# Shaping a nanobody against a TH1 domain protein

The target is a TH1 domain-containing protein from flowering plants (Pentapetalae), possibly just one domain of it. The site comprises a β-strand, a neighbouring helix and nearby strand and loop residues.

Target sequence: MSRRVQIDDAKNDDVPDGDSSPVEPDKLRKRDHINVPSHPFLMKLLNKQGDQIVLFADKVLKFTGSGKMKCRILLITDFAIYIVDPETDSLKRRIALAAVEKIYLSELSDNFLAVIIPTEYDLLIASARKNEIITAFVEAYELDVVSSNRFEYNAASDLVKEIEFEEVEGGVKTRILRK

Starting nanobody: QVQLQESGGGLVQAGGSLTLSCAVSGLTSSKVAIGWFRQAPGKEREFVAAISWSSGSTYYTDSVKGRFTISRDNAKNTVFLQMNSLKPEDTAVYYCAARRGSRPNYISYTTFYFYWGQGTQVTVSS

Structure prediction before any mutation:
């Protein structure tokens, strides 16, 4: 039996429950920045799919194939990713976690990440909560997180783009180019 | 508190071999992965290899696959990086690092590694 050594525990999100409340809502949903239970459309959507464990919820910027940024709700469960338009209460995409190959990000960028979905097209997202989003994915599913200052993604069917991050005086320059 | 200490660095001729060690102390959970990163002068720190403590799964960046092997000694809480067929471009300071994670996955994002050693120099002469 291999010897186990101690590490400092980060804040523990797994809380044993011996009372009538199986999981404290704050601890189960501490990455729920929009209070999902207060949104009837989101609750109806989750109930219809049988998705009960919310690992992350917040508004993000989603980049379209034309390069426009749209405000979306990103909702991550232990089963799937949901992209919801909060203005119209409409589901734009539901992606099973099993369909995600990997996540690309850059050490130079605080906000950008790409979710690579080979059977469809990819997601390029910007969020101030990038690290929380990555953590939710890694907790939920066995997927790779690849750090690169330059990577390709499929912005739409047959539309490949490349994003590049470059350290410059006073900050980081980000470029998105059609390939 | 978690501490990581690298050893085994040095000067070696191209084509040679070197074994790095990372002594790990203060771990309270097997839900970790131990990785090696390297940093050449003027370059950003880059991922080399990692091993999941619980599953024993190993991961390598492409440039070292087939040449480097990561392993662990369960009895001594030590992680090893066996480096064979060394090239001048392998010259760097090598760091041992630890991250949380119970899943066997490839993670090269340095922000997820919470604990770092002080580094050991590897120099490969041509």
């Amino acid at each position: 039996m291999s010897r186990r050594v101690q590490i400092d525990d980060a804040k523990n999100d797994d809380v044993p429950d011996g009372d009538s409340s199986p999981v404290e809502p704050d601890k189960l949903r501490k990455r729920d920045h929009i209070n999902v239970p207060s949104h009837p459309f989101l609750m109806k959507l989750l109930n219809k799919q049988g998705d009960q464990i919310v690992l992350f919820a917040d508004k993000v910027l989603k980049f379209t194939g034309s390069g426009k940024m749209k405000c979306r709700i990103l909702l991550i469960t232990d089963f799937a990713i949901y992209i919801v338009d909060p203005e119209t209460d409409s589901l734009k995409r539901r992606i099973a976690l099993a369909a995600v190959e990997k996540i690309y990000l850059s050490e130079l960028s605080d906000n950008f990440l790409a979710v690579i979905i080979p059977t469809e097209y990819d997601l390029l997202i910007a969020s101030a909560r990038k690290n929380e989003i990555i953590t939710a994915f890694v907790e939920a599913y066995e997927l790779d997180v690849v750090s690169s200052n330059r990577f390709e993604y499929n912005a739409a069917s047959d539309l490949v783009k490349e994003i590049e991050f470059e350290e410059v005086e006073g900050g980081v320059k980000t470029r998105i180019l059609r390939k | 508190q978690v501490q990581l200490q690298e050893s085994g660095g040095g000067l070696v001729q191209a084509g040679g071999s070197l074994t790095l060690s990372c002594a790990v102390s203060g771990l309270t959970s097997s839900k970790v992965a131990i990785g090696w990163f390297r940093q050449a002068p003027g370059k950003e720190r880059e991922f080399v290899a990692a091993i999941s403590w619980s599953s024993g799964s190993t991961y390598y960046t492409d440039s070292v696959k087939g040449r480097f092997t990561i392993s662990r000694d369960n009895a001594k809480n030590t992680v090893f990086l066996q480096m064979n067929s060394l090239k001048p471009e392998d010259t760097a300071v090598y760091y041992c690092a630890a991250r949380r994670g119970s899943r066997p996955n490839y993670i090269s994002y340095t922000t997820f590694y919470f604990y770092w050693g002080q580094g050991t120099q590897v120099t490969v002469s041509s």

Numbering runs sequentially along each chain, not by an antibody scheme. The binder's CDR3 loop, including positions 100–113, lies along target strand Asp144–Ser147 and reaches the helix around Ile134. All structures and outcomes are computed, and none is confirmed by experiment. Each step modifies the incumbent, the best design so far, and only improvements carry forward.

## Step 1: S30R and F112I

Problem: Binder Ser30, in CDR1, has no steady target contact; Phe112 rests on target Ile134 and Thr135. Is the S30R/F112I variant predicted to bind worse than the start?

Solution: No, better, and both substitutions carry forward. Ile112 keeps those contacts and adds target Asn131, while Arg30 finds no steady partner. The pose shifts: binder Arg100 meets target Thr135, and binder Asn105 trades a hydrogen bond for packing. A compact hydrophobe may suit the helix, though neither substitution is isolated.

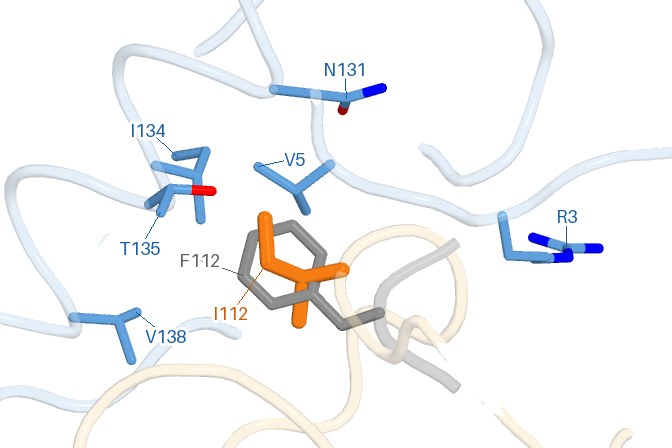
F112I near target Asn131, Ile134 and Thr135, with the old side chain gray, the new orange and target residues blue. Only one of the repeated predictions is pictured each time, with dashes for its possible hydrogen bonds; the text follows the consensus of the predictions, so the two can differ.

## Step 2: I112L and Y113K

Problem: Binder Ile112 touches the target helix; Tyr113 has no steady contact. Would I112L/Y113K be expected to raise or lower binding?

Solution: Lower it, most likely by a lot. The binder cannot be placed reliably. Altered branching or the new charge could be responsible.

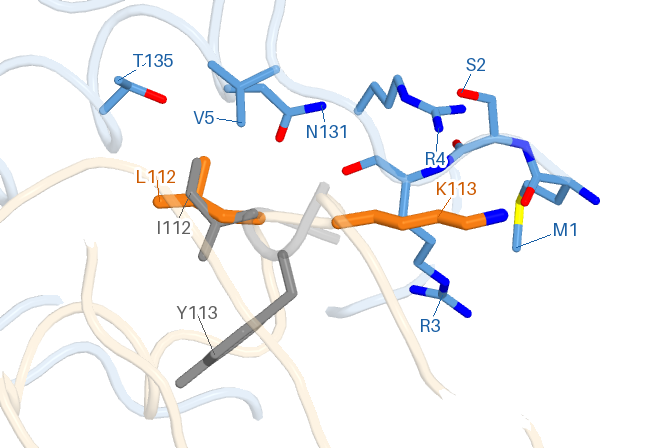
I112L and Y113K, overlaid on the earlier pose, near target Asn131 and Thr135.

## Step 3: K31D

Problem: Binder Lys31, in CDR1, lacks a steady target contact. How does K31D look for predicted binding?

Solution: Promising: it improves, and K31D joins the incumbent. Asp31 lies near the similarly negative target Glu139, and binder Thr111 loses a backbone hydrogen bond to target Glu107. These contacts do not explain the gain.

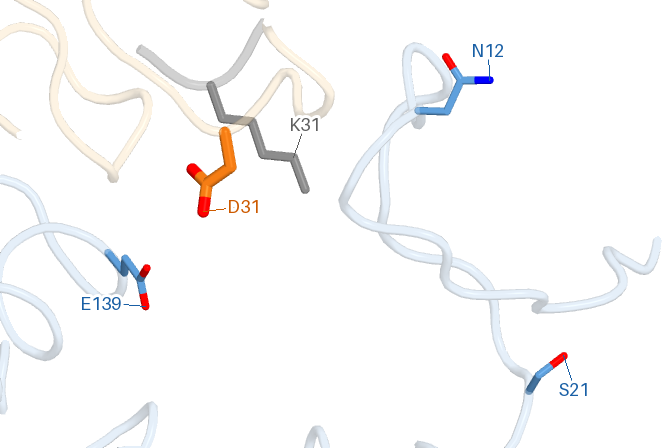
K31D with target Asn12, Ser21 and Glu139.

## Step 4: Y59D and G101A

Problem: Binder Tyr59, in CDR2, grazes target Asp144; binder Gly101 brushes target Val138 and Glu139. Is Y59D/G101A predicted to bind worse than the incumbent?

Solution: Yes, far worse. The pose shifts, Asp59 has no steady contact, Ala101 brushes only Val138, and binder Arg100 leaves target Thr135. Either a new charge near Asp144 or a stiffer loop might be responsible.

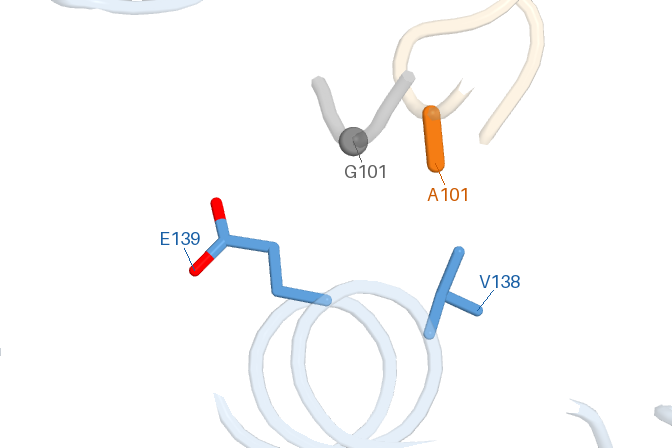
G101A beside target Val138 and Glu139.

## Step 5: R100F and N105S

Problem: Binder Arg100 touches target Thr135 and forms a salt bridge with Glu139. Binder Asn105 lies against target Glu142 and Leu143 and hydrogen-bonds to Asp144. Should R100F/N105S raise or lower predicted binding?

Solution: Lower it sharply, leaving no dependable pose. Phenylalanine cannot form the salt bridge and serine has less reach; either could matter.

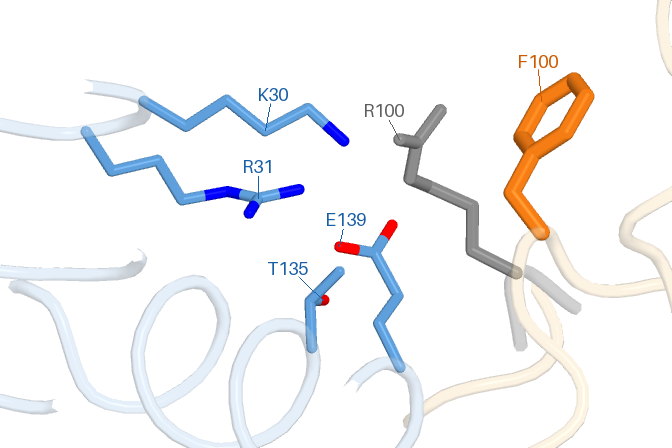
R100F, overlaid on the earlier pose, near target Thr135 and Glu139.

## Step 6: R103K

Problem: Binder Arg103 rests on target Tyr141 and Glu142 and hydrogen-bonds to the Glu139 backbone. How does R103K look?

Solution: Unremarkable, with predicted binding about unchanged, so Arg103 stays. Lysine keeps the packing without the hydrogen bond, suggesting that this bond is dispensable.

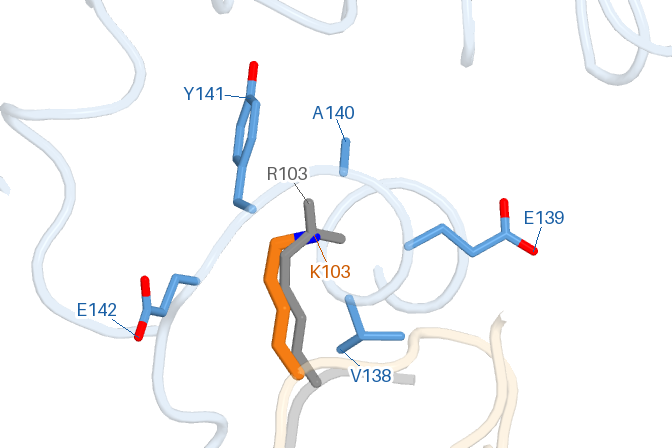
R103K beside target Glu139, Tyr141 and Glu142.

## Step 7: Y106Q

Problem: Binder Tyr106 covers target Asp144 and Val146, while its backbone hydrogen-bonds to Asp144 and Val145. Is Y106Q predicted to bind worse?

Solution: Yes, far worse, and its placement becomes uncertain. Polar glutamine probably replaces the ring's broad packing surface poorly.

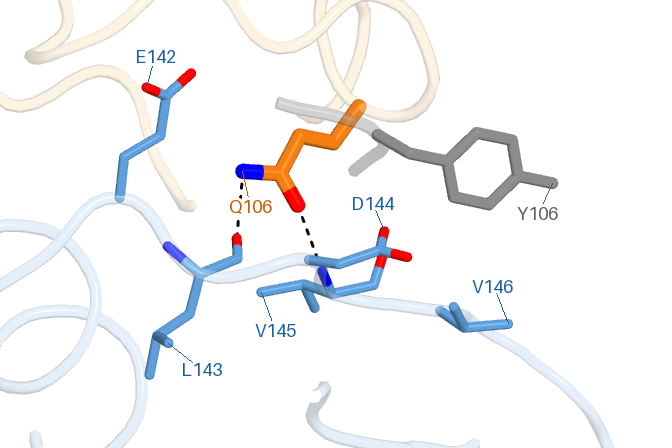
Y106Q beside target Asp144, Val145 and Val146.

## Step 8: R30K

Problem: Binder Arg30 has no steady target partner. Would R30K be expected to raise or lower binding?

Solution: Neither, most likely, so Arg30 stays. The pose shifts, but lysine finds no steady partner either, consistent with a position outside the interface.

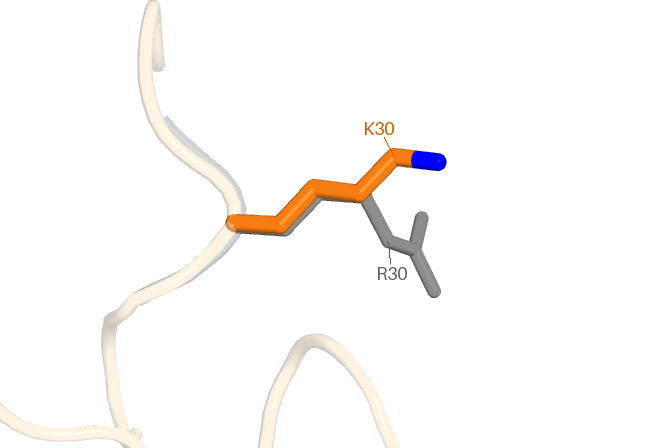
R30K, with the old binder laid onto the new pose and no target residue close enough to draw.

## Step 9: Y109H

Problem: Binder Tyr109 nestles among target Leu105, Glu107, Asn131, Ile134, Val145 and Ser147, hydrogen-bonding to Asn131. How does Y109H look?

Solution: Poor; predicted binding deteriorates greatly, and no trustworthy pose emerges. The smaller, more polar histidine probably underfills this partly hydrophobic patch.

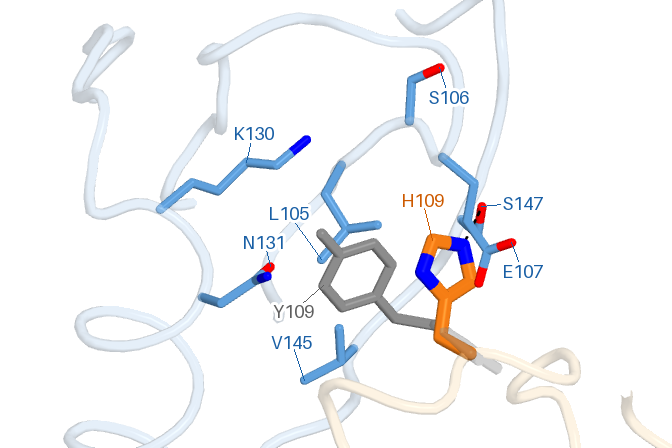
Y109H among target Leu105, Glu107, Asn131 and Val145.

## Step 10: Y106M

Problem: Binder Tyr106 lays its ring across target Asp144 and Val146. Is the nonpolar Y106M variant predicted to bind worse?

Solution: Yes, it is worse. Methionine keeps the backbone hydrogen bonds and Asp144 packing but loses Val146, and binder Tyr109 slips off target Ser147. The loss is milder than with glutamine, suggesting that a flexible hydrophobe partly replaces the ring.

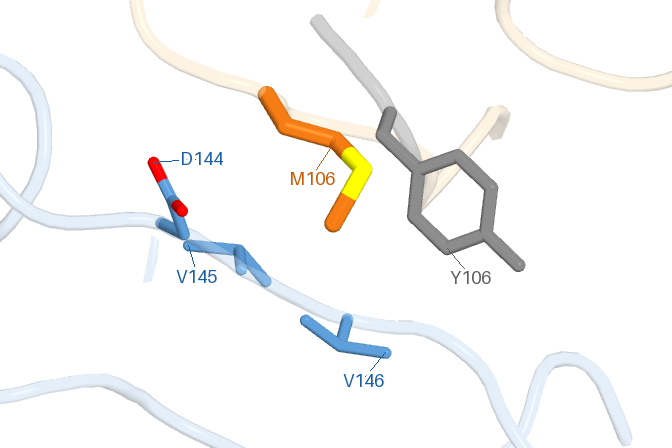
Y106M beside target Asp144, Val145 and Val146.

## Step 11: I112S

Problem: In the incumbent, Ile112 leans on target Ile134. Would I112S be expected to raise or lower binding?

Solution: Lower it, most likely steeply. The complex no longer takes a definite arrangement. Small, polar serine presumably gives up the hydrophobic contact with the helix.

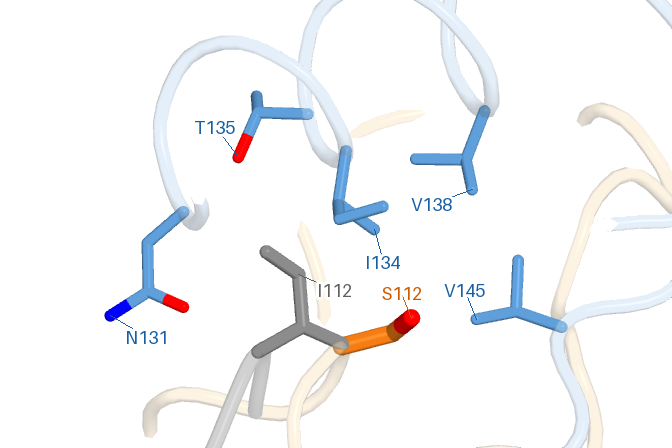
I112S, overlaid on the earlier pose, near target Ile134 and Thr135.

## Step 12: R100K and I107Y

Problem: Binder Arg100 pairs with target Glu139, and binder Ile107 sits against target Asp144 and Val145. How does R100K/I107Y look?

Solution: Poor; modelled binding falls a long way, with the pose in doubt. Retaining the positive charge is not enough here: tyrosine may crowd the strand, or lysine may lack arginine's reach.

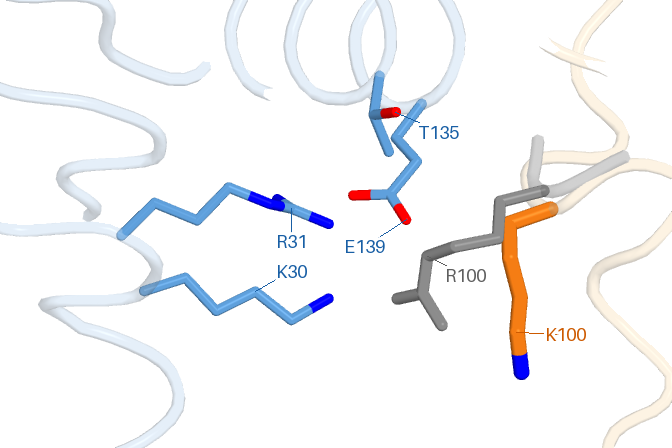
R100K, overlaid on the earlier pose, near target Thr135 and Glu139.

## Step 13: N105T and S108N

Problem: Binder Asn105 hydrogen-bonds to target Asp144, and binder Ser108 to target Val145 and Ser147. Is N105T/S108N predicted to bind worse?

Solution: Yes, far worse, with no credible placement. Branching at 105 or extra bulk at 108 could disturb the close pairing with the strand.

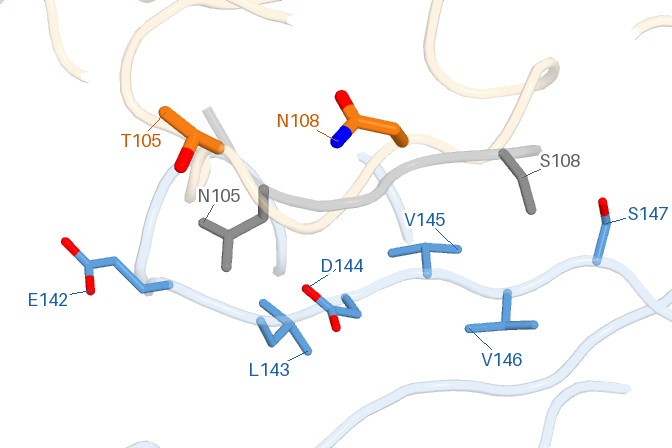
N105T and S108N, overlaid on the earlier pose, along target Glu142–Ser147.

## Step 14: G101L and N105G

Problem: Binder Gly101 skims target Val138 and Glu139; binder Asn105 contacts target Glu142–Asp144. Should G101L/N105G raise or lower predicted binding?

Solution: Lower it greatly, leaving the new contacts uncertain. Leucine may not fit beside the helix, or removing the asparagine side chain may loosen the loop.

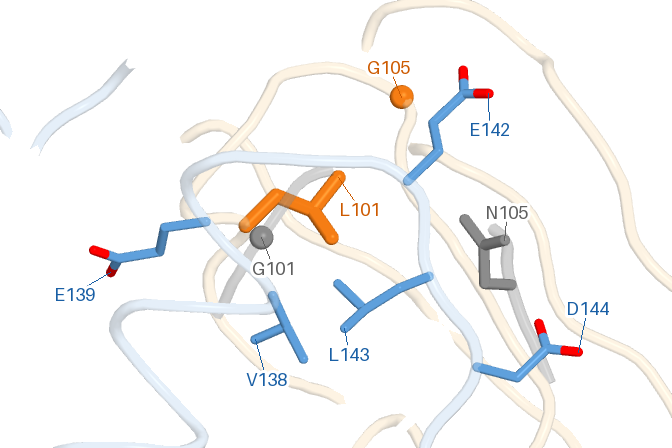
G101L and N105G, overlaid on the earlier pose, near target Val138, Glu139 and Asp144.

## Step 15: R103S and I112L

Problem: Binder Arg103 touches target Tyr141 and Glu142, and binder Ile112 touches target Ile134. How does R103S/I112L look?

Solution: Poor; predicted binding drops heavily, and the pose is unresolved. Serine may lose the packing that lysine preserves. Leu112 is also suspect, given step 2, but is never tested alone.

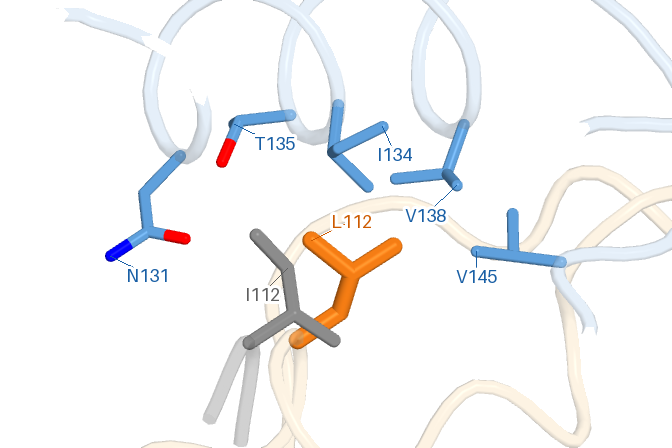
I112L, overlaid on the earlier pose, near target Ile134 and Thr135.

## Step 16: R30S and Y109F

Problem: Binder Arg30 makes no steady contact, whereas Tyr109 packs broadly and hydrogen-bonds to target Asn131. Is R30S/Y109F predicted to bind worse?

Solution: Yes, far worse, without a reliable pose. Losing tyrosine's hydroxyl is a plausible cause, although the reversion at 30 may contribute.

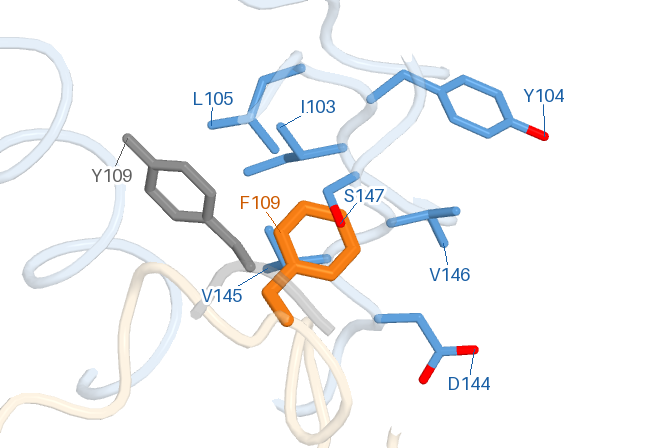
Y109F, overlaid on the earlier pose, near target Leu105, Val145 and Ser147.

## Step 17: T110Y and T111Q

Problem: Binder Thr110 and Thr111 both hydrogen-bond to target Glu107. Would T110Y/T111Q be expected to raise or lower binding?

Solution: Lower it, most likely by a wide margin. The binder's position becomes unclear. Longer side chains probably cannot meet the carboxylate as the threonines do, though either substitution could dominate.

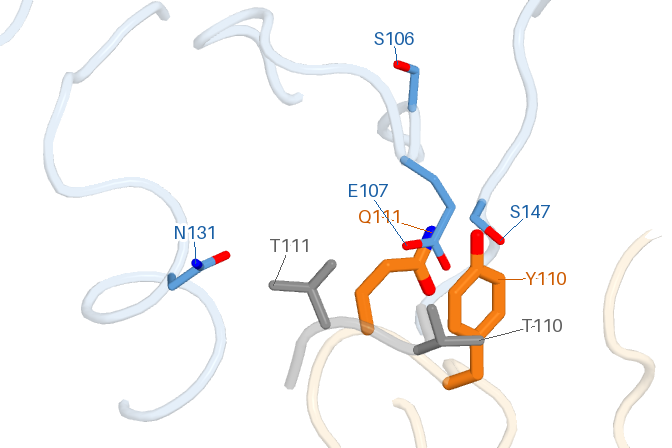
T110Y and T111Q, overlaid on the earlier pose, near target Glu107 and Asn131.

## The design with S30R, K31D and F112I

The overall best is the incumbent from step 3, predicted to bind far better than the start, with a confidently modelled interface.

Final sequence: QVQLQESGGGLVQAGGSLTLSCAVSGLTSRDVAIGWFRQAPGKEREFVAAISWSSGSTYYTDSVKGRFTISRDNAKNTVFLQMNSLKPEDTAVYYCAARRGSRPNYISYTTIYFYWGQGTQVTVSS

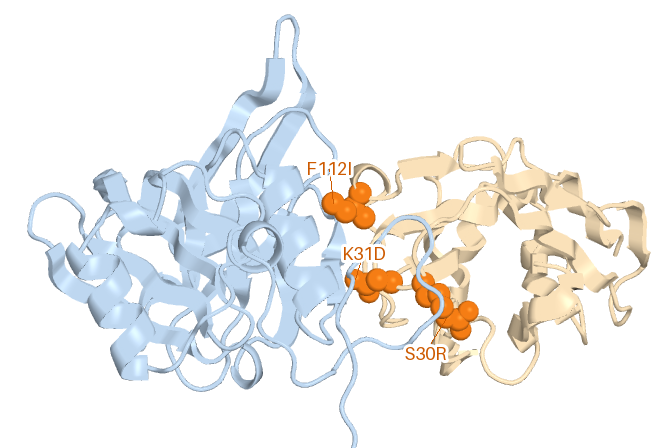
The final complex, with the target pale blue, the binder pale orange and side chains that differ from the start as orange spheres.

## What does this target want?

The predictions favor a CDR3 that pairs its backbone with target Val145 through binder positions 106 and 108. On the binder, they favor an aromatic ring at 106, tyrosine at 109 and a hydrophobe, preferably isoleucine, at 112. Single substitutions support the importance of these three side chains.

Paired substitutions argue less directly for keeping binder Arg100 for its salt bridge, Ile107 for packing, tiny Gly101 beside the helix, and short hydrogen-bonding side chains at 105, 108, 110 and 111. Binder positions 30 and 103 accept arginine or lysine, and aspartate is favored over lysine at 31 for reasons the contacts leave open.

The predictions disfavor smaller or more polar replacements at 106, 109 and Ile112 and, more tentatively, added bulk where CDR3 runs close to the target.